# Substitutions in a nanobody against an MmcQ/YjbR family protein

The target is a predicted DNA-binding protein of the MmcQ/YjbR family from Chitinophaga costaii, or possibly one domain of it.

Target sequence: MLSKNNSYEPITLTEKGRVFPPGFFMPTTHPRLPPLAIPLLQNRAPCRTLPAMNIEAFQQYCSSLKGVTEEFPFGENTLVYKVAGKMFVLTDIDTFESINLKADPEEVIERQERYSSVTPGYHMNKKYWITVETNGDVPNKILQEWIKQSYDLVVSKLPRKDREQL

Starting nanobody, numbered sequentially along the chain: QVQLQESGGGLVQAGGSLRLSCAASGSISTFNMMGWYRQAPGKEREFVAGIKWDGKTTYADSVKGRFTISRDNDTVYLQMNSLKPEDTAVYYCAALDGNEEDDDDLKTYWGQGTQVTVSS

The two are predicted to dock like this:
Amino acid sequence: MLSKNNSYEPITLTEKGRVFPPGFFMPTTHPRLPPLAIPLLQNRAPCRTLPAMNIEAFQQYCSSLKGVTEEFPFGENTLVYKVAGKMFVLTDIDTFESINLKADPEEVIERQERYSSVTPGYHMNKKYWITVETNGDVPNKILQEWIKQSYDLVVSKLPRKDREQL
Amino acid sequence: QVQLQESGGGLVQAGGSLRLSCAASGSISTFNMMGWYRQAPGKEREFVAGIKWDGKTTYADSVKGRFTISRDNDTVYLQMNSLKPEDTAVYYCAALDGNEEDDDDLKTYWGQGTQVTVSS
């Protein structure tokens, strides 16, 4: 028995196909001239961290995914993104205080345990749906990864015909 | 299995009123949104009104001020006032559900439809 009393070895991110760039968290000190994505914060103190995800960045990211459609199925306020007719993320476009997205049931539990900004998807199937605050303790990069994972989860369960057309 | 059943359609004179109802079988607490669509002969199905779980309502421009959507537990209503011949259509109840048993959640469920005819 070679490693009995300390069998813990952190898994490197390269094994999961992801490399963490060292020291990437470079704050944008003067976002005054960025797009209209940060109208309320642009003129006073420099931001020491990346800005919270805003509605424009959210729309840009979701629209960049292959085969995605943007819809407002119940009028003008509920923004929904679908792939092959199935929803993978939604939000209230007017407030943009949170988003709803899917995850595997184990991730739903783990994300709620890890982040205070993550709660069950109220009035949704709580086994698969979470609510994530856009200005909470989930970093923007992680939130984008979760949006991508929600998209991938939906795609992975499509009939082969629909998946092959993406 | 989710079933939606509309009622309250019929024939009414222009300027009159009707109240549509839609009863959902199953737990309404799983519906994120409920609403009404309509389809006139030869036309595409169009959104009429919607109501979210938190009570926020949305209306198509063509019905604002004349129609009122409301929700009571597992039943959604559409009060239709000042009806016009252009409102003649089959009205469909719809619900957006986060399906409890599988990963293709948030499917739209449709009722069978109820005919509304507004005579001039």
């Amino acid at each position: 028995m070679l490693s009995k009393n300390n069998s813990y070895e952190p898994i490197t991110l390269t094994e999961k196909g992801r490399v963490f760039p060292p020291g990437f968290f470079m704050p944008t000190t003067h976002p005054r001239l960025p797009p209209l994505a940060i109208p309320l914060l642009q003129n006073r103190a420099p931001c020491r961290t990346l800005p919270a995800m805003n509605i424009e960045a959210f729309q840009q990211y979701c629209s960049s995914l292959k085969g995605v459609t943007e819809e407002f199925p119940f009028g003008e306020n509920t923004l929904v993104y679908k792939v092959a007719g199935k929803m993978f993320v939604l939000t209230d476009i007017d407030t943009f205080e949170s988003i709803n997205l899917k995850a595997d049931p184990e991730e739903v539990i783990e994300r709620q345990e890890r982040y205070s900004s993550v709660t069950p998807g109220y009035h949704m199937n709580k086994k698969y749906w979470i609510t994530v605050e856009t200005n909470g303790d989930v970093p923007n990069k992680i939130l984008q990864e979760w949006i991508k994972q929600s998209y991938d989860l939906v795609v992975s369960k499509l009939p082969r015909k629909d998946r092959e057309q993406l | 299995q989710v079933q939606l059943q509309e009622s309250g359609g019929g024939l009414v004179q222009a300027g009159g009123s009707l109240r549509l109802s839609c009863a959902a079988s199953g737990s309404i607490s799983t519906f994120n949104m409920m609403g009404w669509y309509r389809q006139a002969p030869g036309k595409e199905r169009e959104f009429v009104a919607g109501i979210k779980w938190d009570g926020k309502t949305t209306y198509a421009d063509s019905v604002k001020g004349r129609f009122t959507i409301s929700r009571d537990n597992d039943t959604v209503y559409l009060q239709m006032n000042s009806l016009k011949p252009e409102d003649t259509a089959v009205y469909y109840c719809a619900a957006l559900d986060g399906n409890e048993e599988d990963d293709d959640d948030l499917k739209t469920y449709w009722g069978q439809g109820t005919q509304v005819t507004v005579s001039s």

All structures and binding effects described here are computed, and none has been measured.

Round 1. L96F and E100H are made in the binder's CDR3, and the predicted effect is negative. One enlarges a hydrophobic side chain, and the other replaces an acid with an imidazole ring. Neither the starting nanobody nor the variant can be placed reliably on the target, so contacts cannot explain the result. The starting sequence remains the working design.

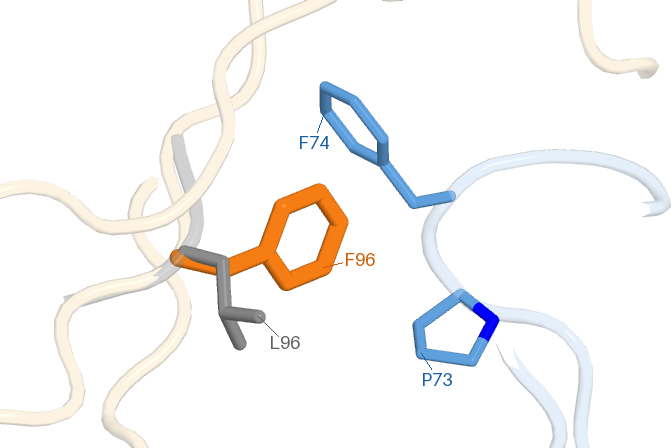
L96F near target P73 and F74, with the old binder laid onto the new pose; in all close-ups the old side chain is gray, the new one orange and the target's residues blue. Throughout, dashed lines are the polar contacts of just the one model drawn; some don't hold up in repeat predictions, and the text doesn't count them.

Round 2. Pairing L96F with D105M, also in CDR3, has a negative predicted effect. The loop loses a charge and gains hydrophobic bulk, but its position on the target stays uncertain. Both variants containing L96F have fared worse, although neither tests it alone. The pair is dropped.

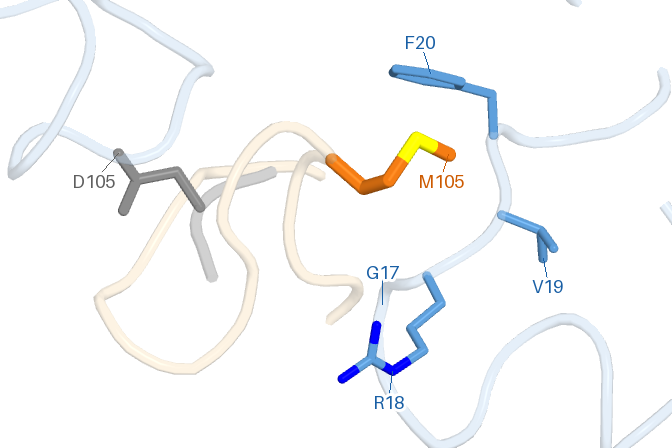
D105M near target R18, V19 and F20, with the old binder laid onto the new pose.

Round 3. For G98A with D103V, the predicted effect is negative. Alanine restricts the CDR3 backbone more than glycine does, and valine removes a carboxylate. With no dependable binding geometry before or after, the cause is unknown, and neither is kept.

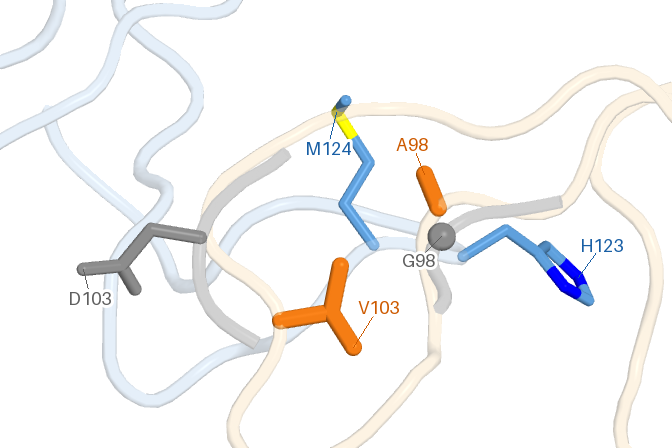
G98A and D103V near target H123 and M124, with the old binder laid onto the new pose.

Round 4. E100I and D103Y together give a negative predicted effect. The acidic stretch of CDR3 trades two charges for a branched hydrocarbon and an aromatic ring, again without settling on a site. The working design is unchanged.

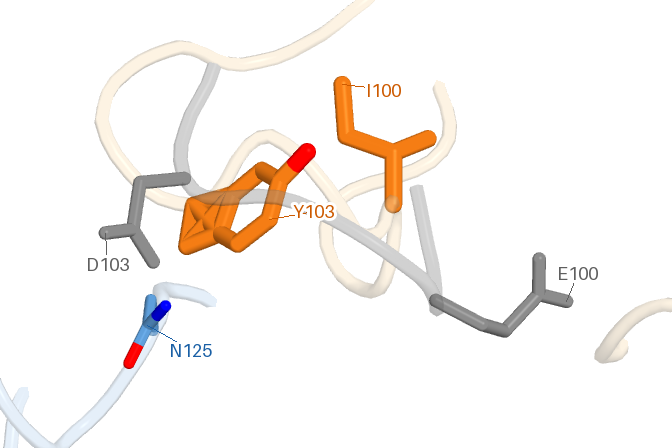
E100I and D103Y near target N125, with the old binder laid onto the new pose.

Round 5. S29F is made alone in CDR1, and its predicted effect is negative. The loss belongs to this exchange of a small hydroxyl side chain for a large ring, but the complex is too uncertain to show why. Serine stays.

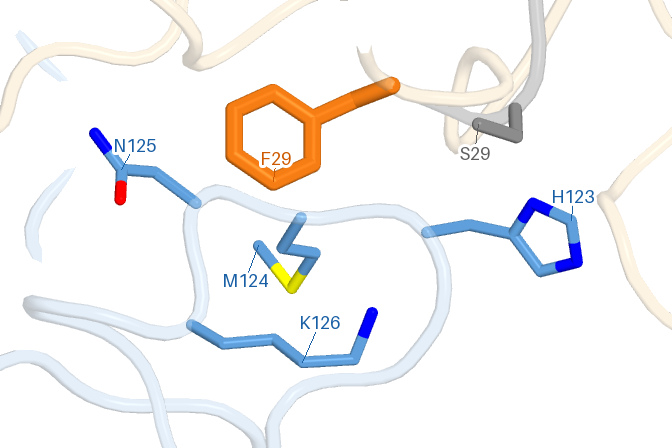
S29F with target H123, M124, N125 and K126.

Round 6. N32L in CDR1 is combined with D105R in CDR3, and the predicted effect is positive. The nanobody now has a credible position on the target. Binder L32 grazes Y122 and H123 in a target loop. Binder R105 hydrogen-bonds to the backbone of target G85 and lies against K86, although this brings like charges close together. Either substitution could be responsible for the gain, and both enter the working design.

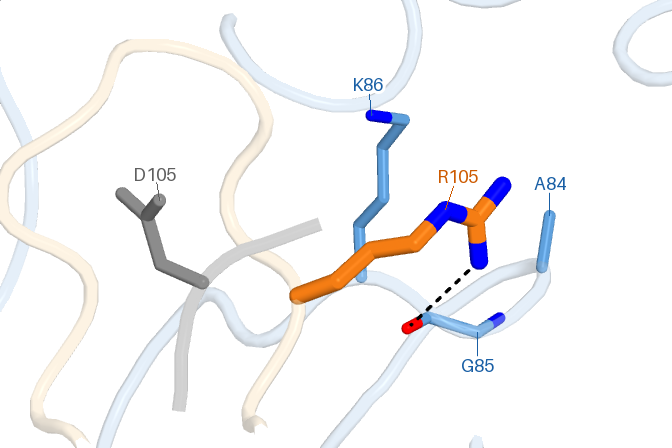
D105R near target A84, G85 and K86, with the old binder laid onto the new pose.

Round 7. The predicted effect of M33E, in CDR1, is strongly positive. The methionine rested against target F74. Glutamate preserves that contact and adds a hydrogen bond to target T78, while binder K52 in CDR2 gains hydrogen bonds to target N77 and T78. Glutamate probably suits this spot because its methylene groups can meet the aromatic ring while its carboxylate reaches the neighboring hydroxyl. As the only change, M33E earns the credit, and it is carried forward.

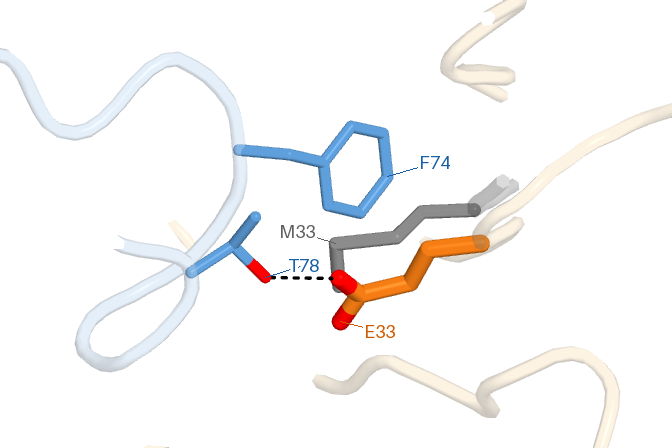
M33E with target F74 and T78.

Round 8. A95F and L96V, adjacent in CDR3, have a strongly negative predicted effect. Before the change, binder A95 lightly brushes target F74, and L96 sits against target P73 and F74. Afterward, the nanobody can no longer be placed reliably. Phenylalanine may be too large at 95, or valine may fit the proline and aromatic ring less well than leucine does. Both are discarded.

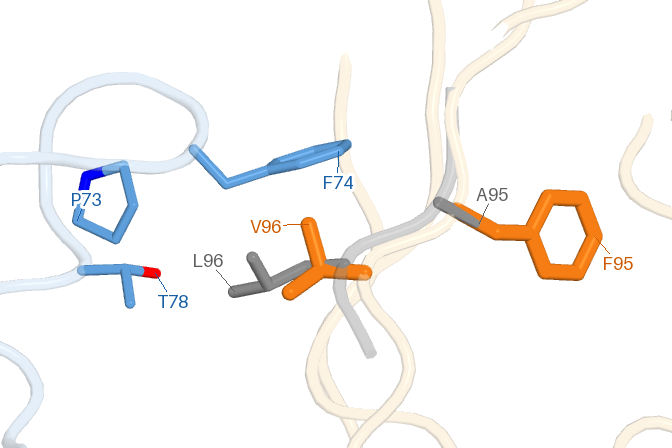
A95F and L96V near target P73, F74 and T78, with the variant laid onto the earlier design's pose.

Round 9. With G35S in CDR1 and A94V at the base of CDR3, the predicted effect is strongly negative. Both original residues lie by target F74, the glycine in glancing contact and the alanine more firmly. The variant loses its well-defined binding geometry. Each substitution adds bulk, which suggests that the space around the ring is already tight. The working design keeps G35 and A94.

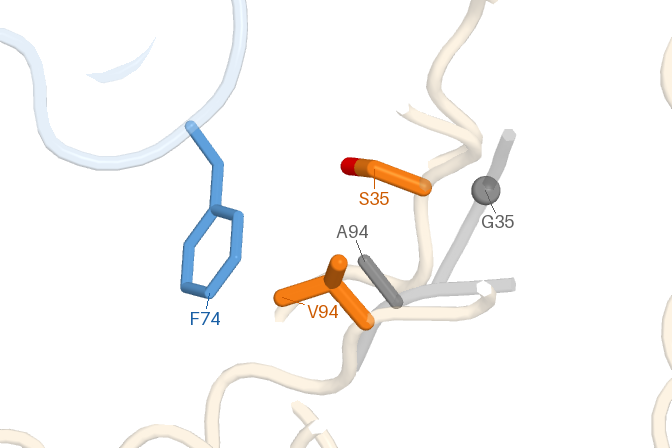
G35S and A94V with target F74.

Round 10. G98M and R105D, both in CDR3, produce a positive predicted effect. Binder G98 only skimmed target M87 and H123, whereas M98 nestles against target M87 and M124, a good chemical match for a flexible nonpolar side chain. Restoring aspartate at 105 gives up the hydrogen bond to target G85 and leaves faint contacts with K82, G85 and K86, but it removes the positive charge beside K86. Elsewhere, binder D102 forms a salt bridge with target K86, and binder D103 forms one with target K102 and leans on N125. Better packing and better charge matching may both contribute. Both substitutions are kept, so the arginine from round 6 proves dispensable in this setting.

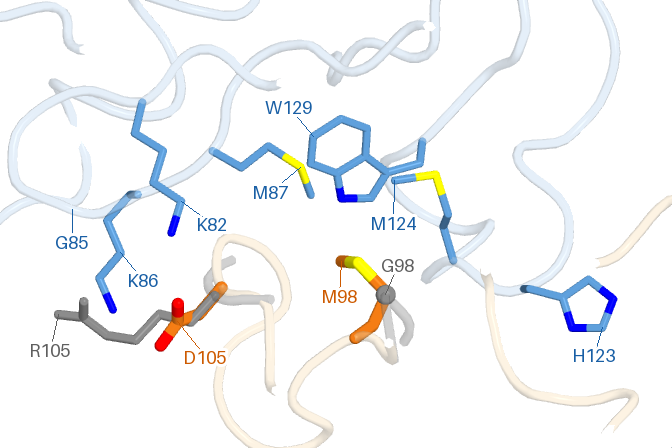
G98M and R105D with target K82, G85, K86, M87, H123 and M124.

Round 11. K52Y in CDR2 is tried with D105W in CDR3, and the predicted effect is strongly negative. Binder K52 had a hydrogen bond to target N77 and a salt bridge with target D92, while D105 made only light contact near target K86. The variant has no trustworthy placement. Tyrosine cannot replace the lysine's charge, which is a plausible cause, though the bulky tryptophan may also interfere. Neither is retained.

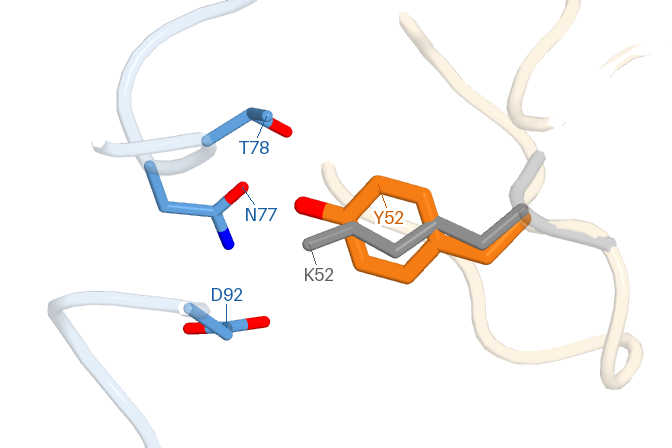
K52Y near target N77, T78 and D92, with the variant laid onto the earlier design's pose.

Round 12. For M34R in CDR1 with D97S in CDR3, the predicted effect is positive. Binder residue 34 only grazes target F74, whether methionine or arginine, and residue 97 has no persistent target contact in either form. The contacts therefore do not explain the improvement. Both substitutions join the working design.

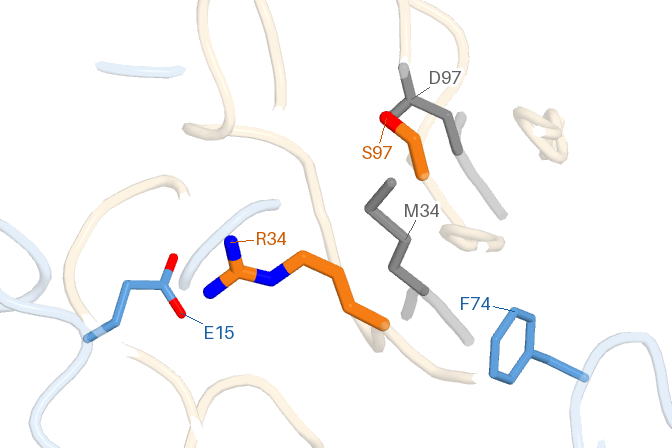
M34R and D97S with target E15 and F74.

Round 13. W53Y and K56F, both in CDR2, have an essentially neutral predicted effect. Tyrosine lies against target Y122 and H123 as tryptophan did, suggesting that either ring can serve. At binder position 56, a salt bridge with target E97 gives way to packing against target T95, and the nanobody shifts on the target. The exchange brings no clear advantage, so W53 and K56 stay.

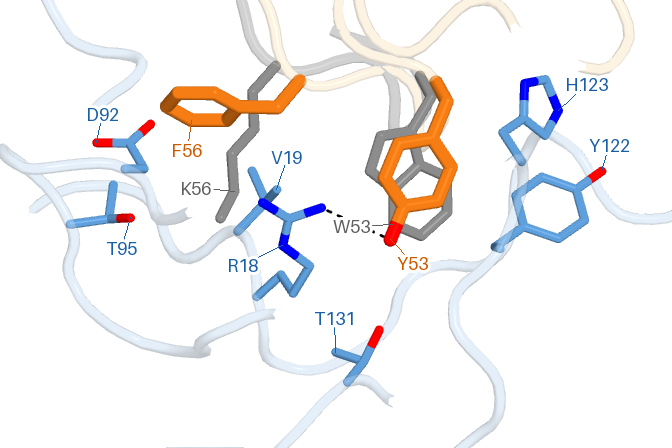
W53Y and K56F with nearby target residues, including T95, Y122 and H123.

Round 14. G55D in CDR2 and D103E in CDR3 leave predicted binding about unchanged. Binder residue 55 makes no lasting contact before or after. D103 hydrogen-bonds to target N125 and rests against it, while the longer E103 instead forms a salt bridge with target K102 and lies against Y128. Both keep a backbone hydrogen bond to target W129. One set of contacts appears to compensate for the other, and the working design stands.

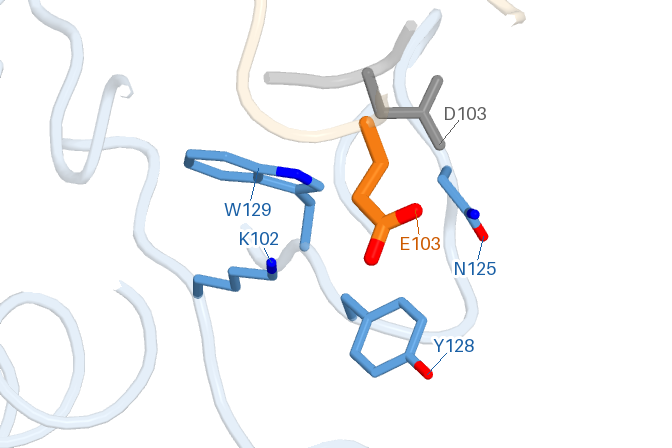
D103E with target K102, N125, Y128 and W129.

Round 15. R34K and G35V are made in CDR1, with a strongly negative predicted effect. Lysine loses the arginine's slight contact with target F74, while valine presses against that ring, and the nanobody shifts. Hydrogen bonds are lost between binder F31 and target H123, binder Y37 and target G75, and binder D103 and target N125. In exchange, Y37 bonds to the backbone of target F74, D103 gains a bond to target W129, and binder K52 rests against target T78. As in round 9, added bulk at 35 may displace the binder, although neither round isolates it. The pair is dropped.

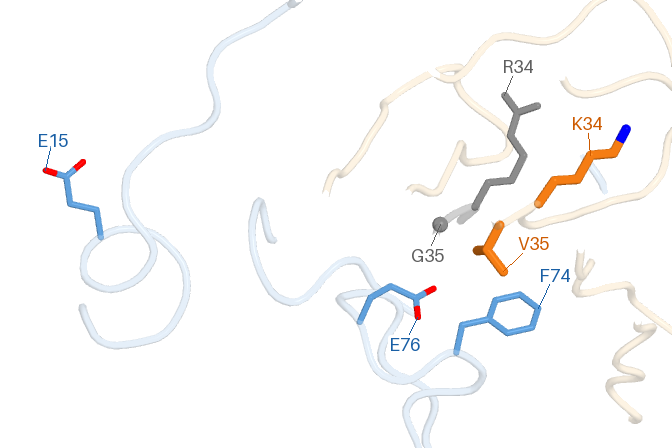
R34K and G35V with target E15, F74 and E76.

The best design overall comes from round 12 and carries N32L, M33E, M34R, D97S and G98M. It has a confidently modelled interface, and its predicted binding is far better than that of the starting nanobody.

Final sequence: QVQLQESGGGLVQAGGSLRLSCAASGSISTFLERGWYRQAPGKEREFVAGIKWDGKTTYADSVKGRFTISRDNDTVYLQMNSLKPEDTAVYYCAALSMNEEDDDDLKTYWGQGTQVTVSS

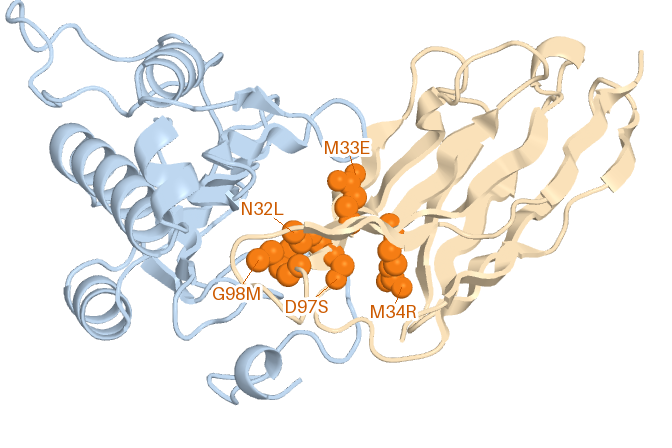
The whole final complex, with the target pale blue, the binder pale orange and the side chains that differ from the start as orange spheres.

The predictions favor a close fit around target P73 and F74, supplied by binder E33, Y37, A94 and L96, with F47 against target G75 and E76. At binder 33 they favor glutamate, which both meets the ring and hydrogen-bonds to target T78. Beside it, lysine at 52 links target N77, T78 and D92.

The modelled interface also uses nonpolar side chains at binder 98 and 106 against target M87, and leucine at 32 and an aromatic residue at 53 against target H123, which hydrogen-bonds to the binder's backbone at 29 and 31. Acids suit the target's lysines, with binder D102 facing K86 and D104 facing K102, while either aspartate or glutamate appears acceptable at 103.

The predictions argue against extra bulk at binder 35, 94 and 95, replacing L96 or K52, and removing acids from positions 100 to 103. These cautions come from paired substitutions, so they are less certain for any one position than the predicted benefit of M33E.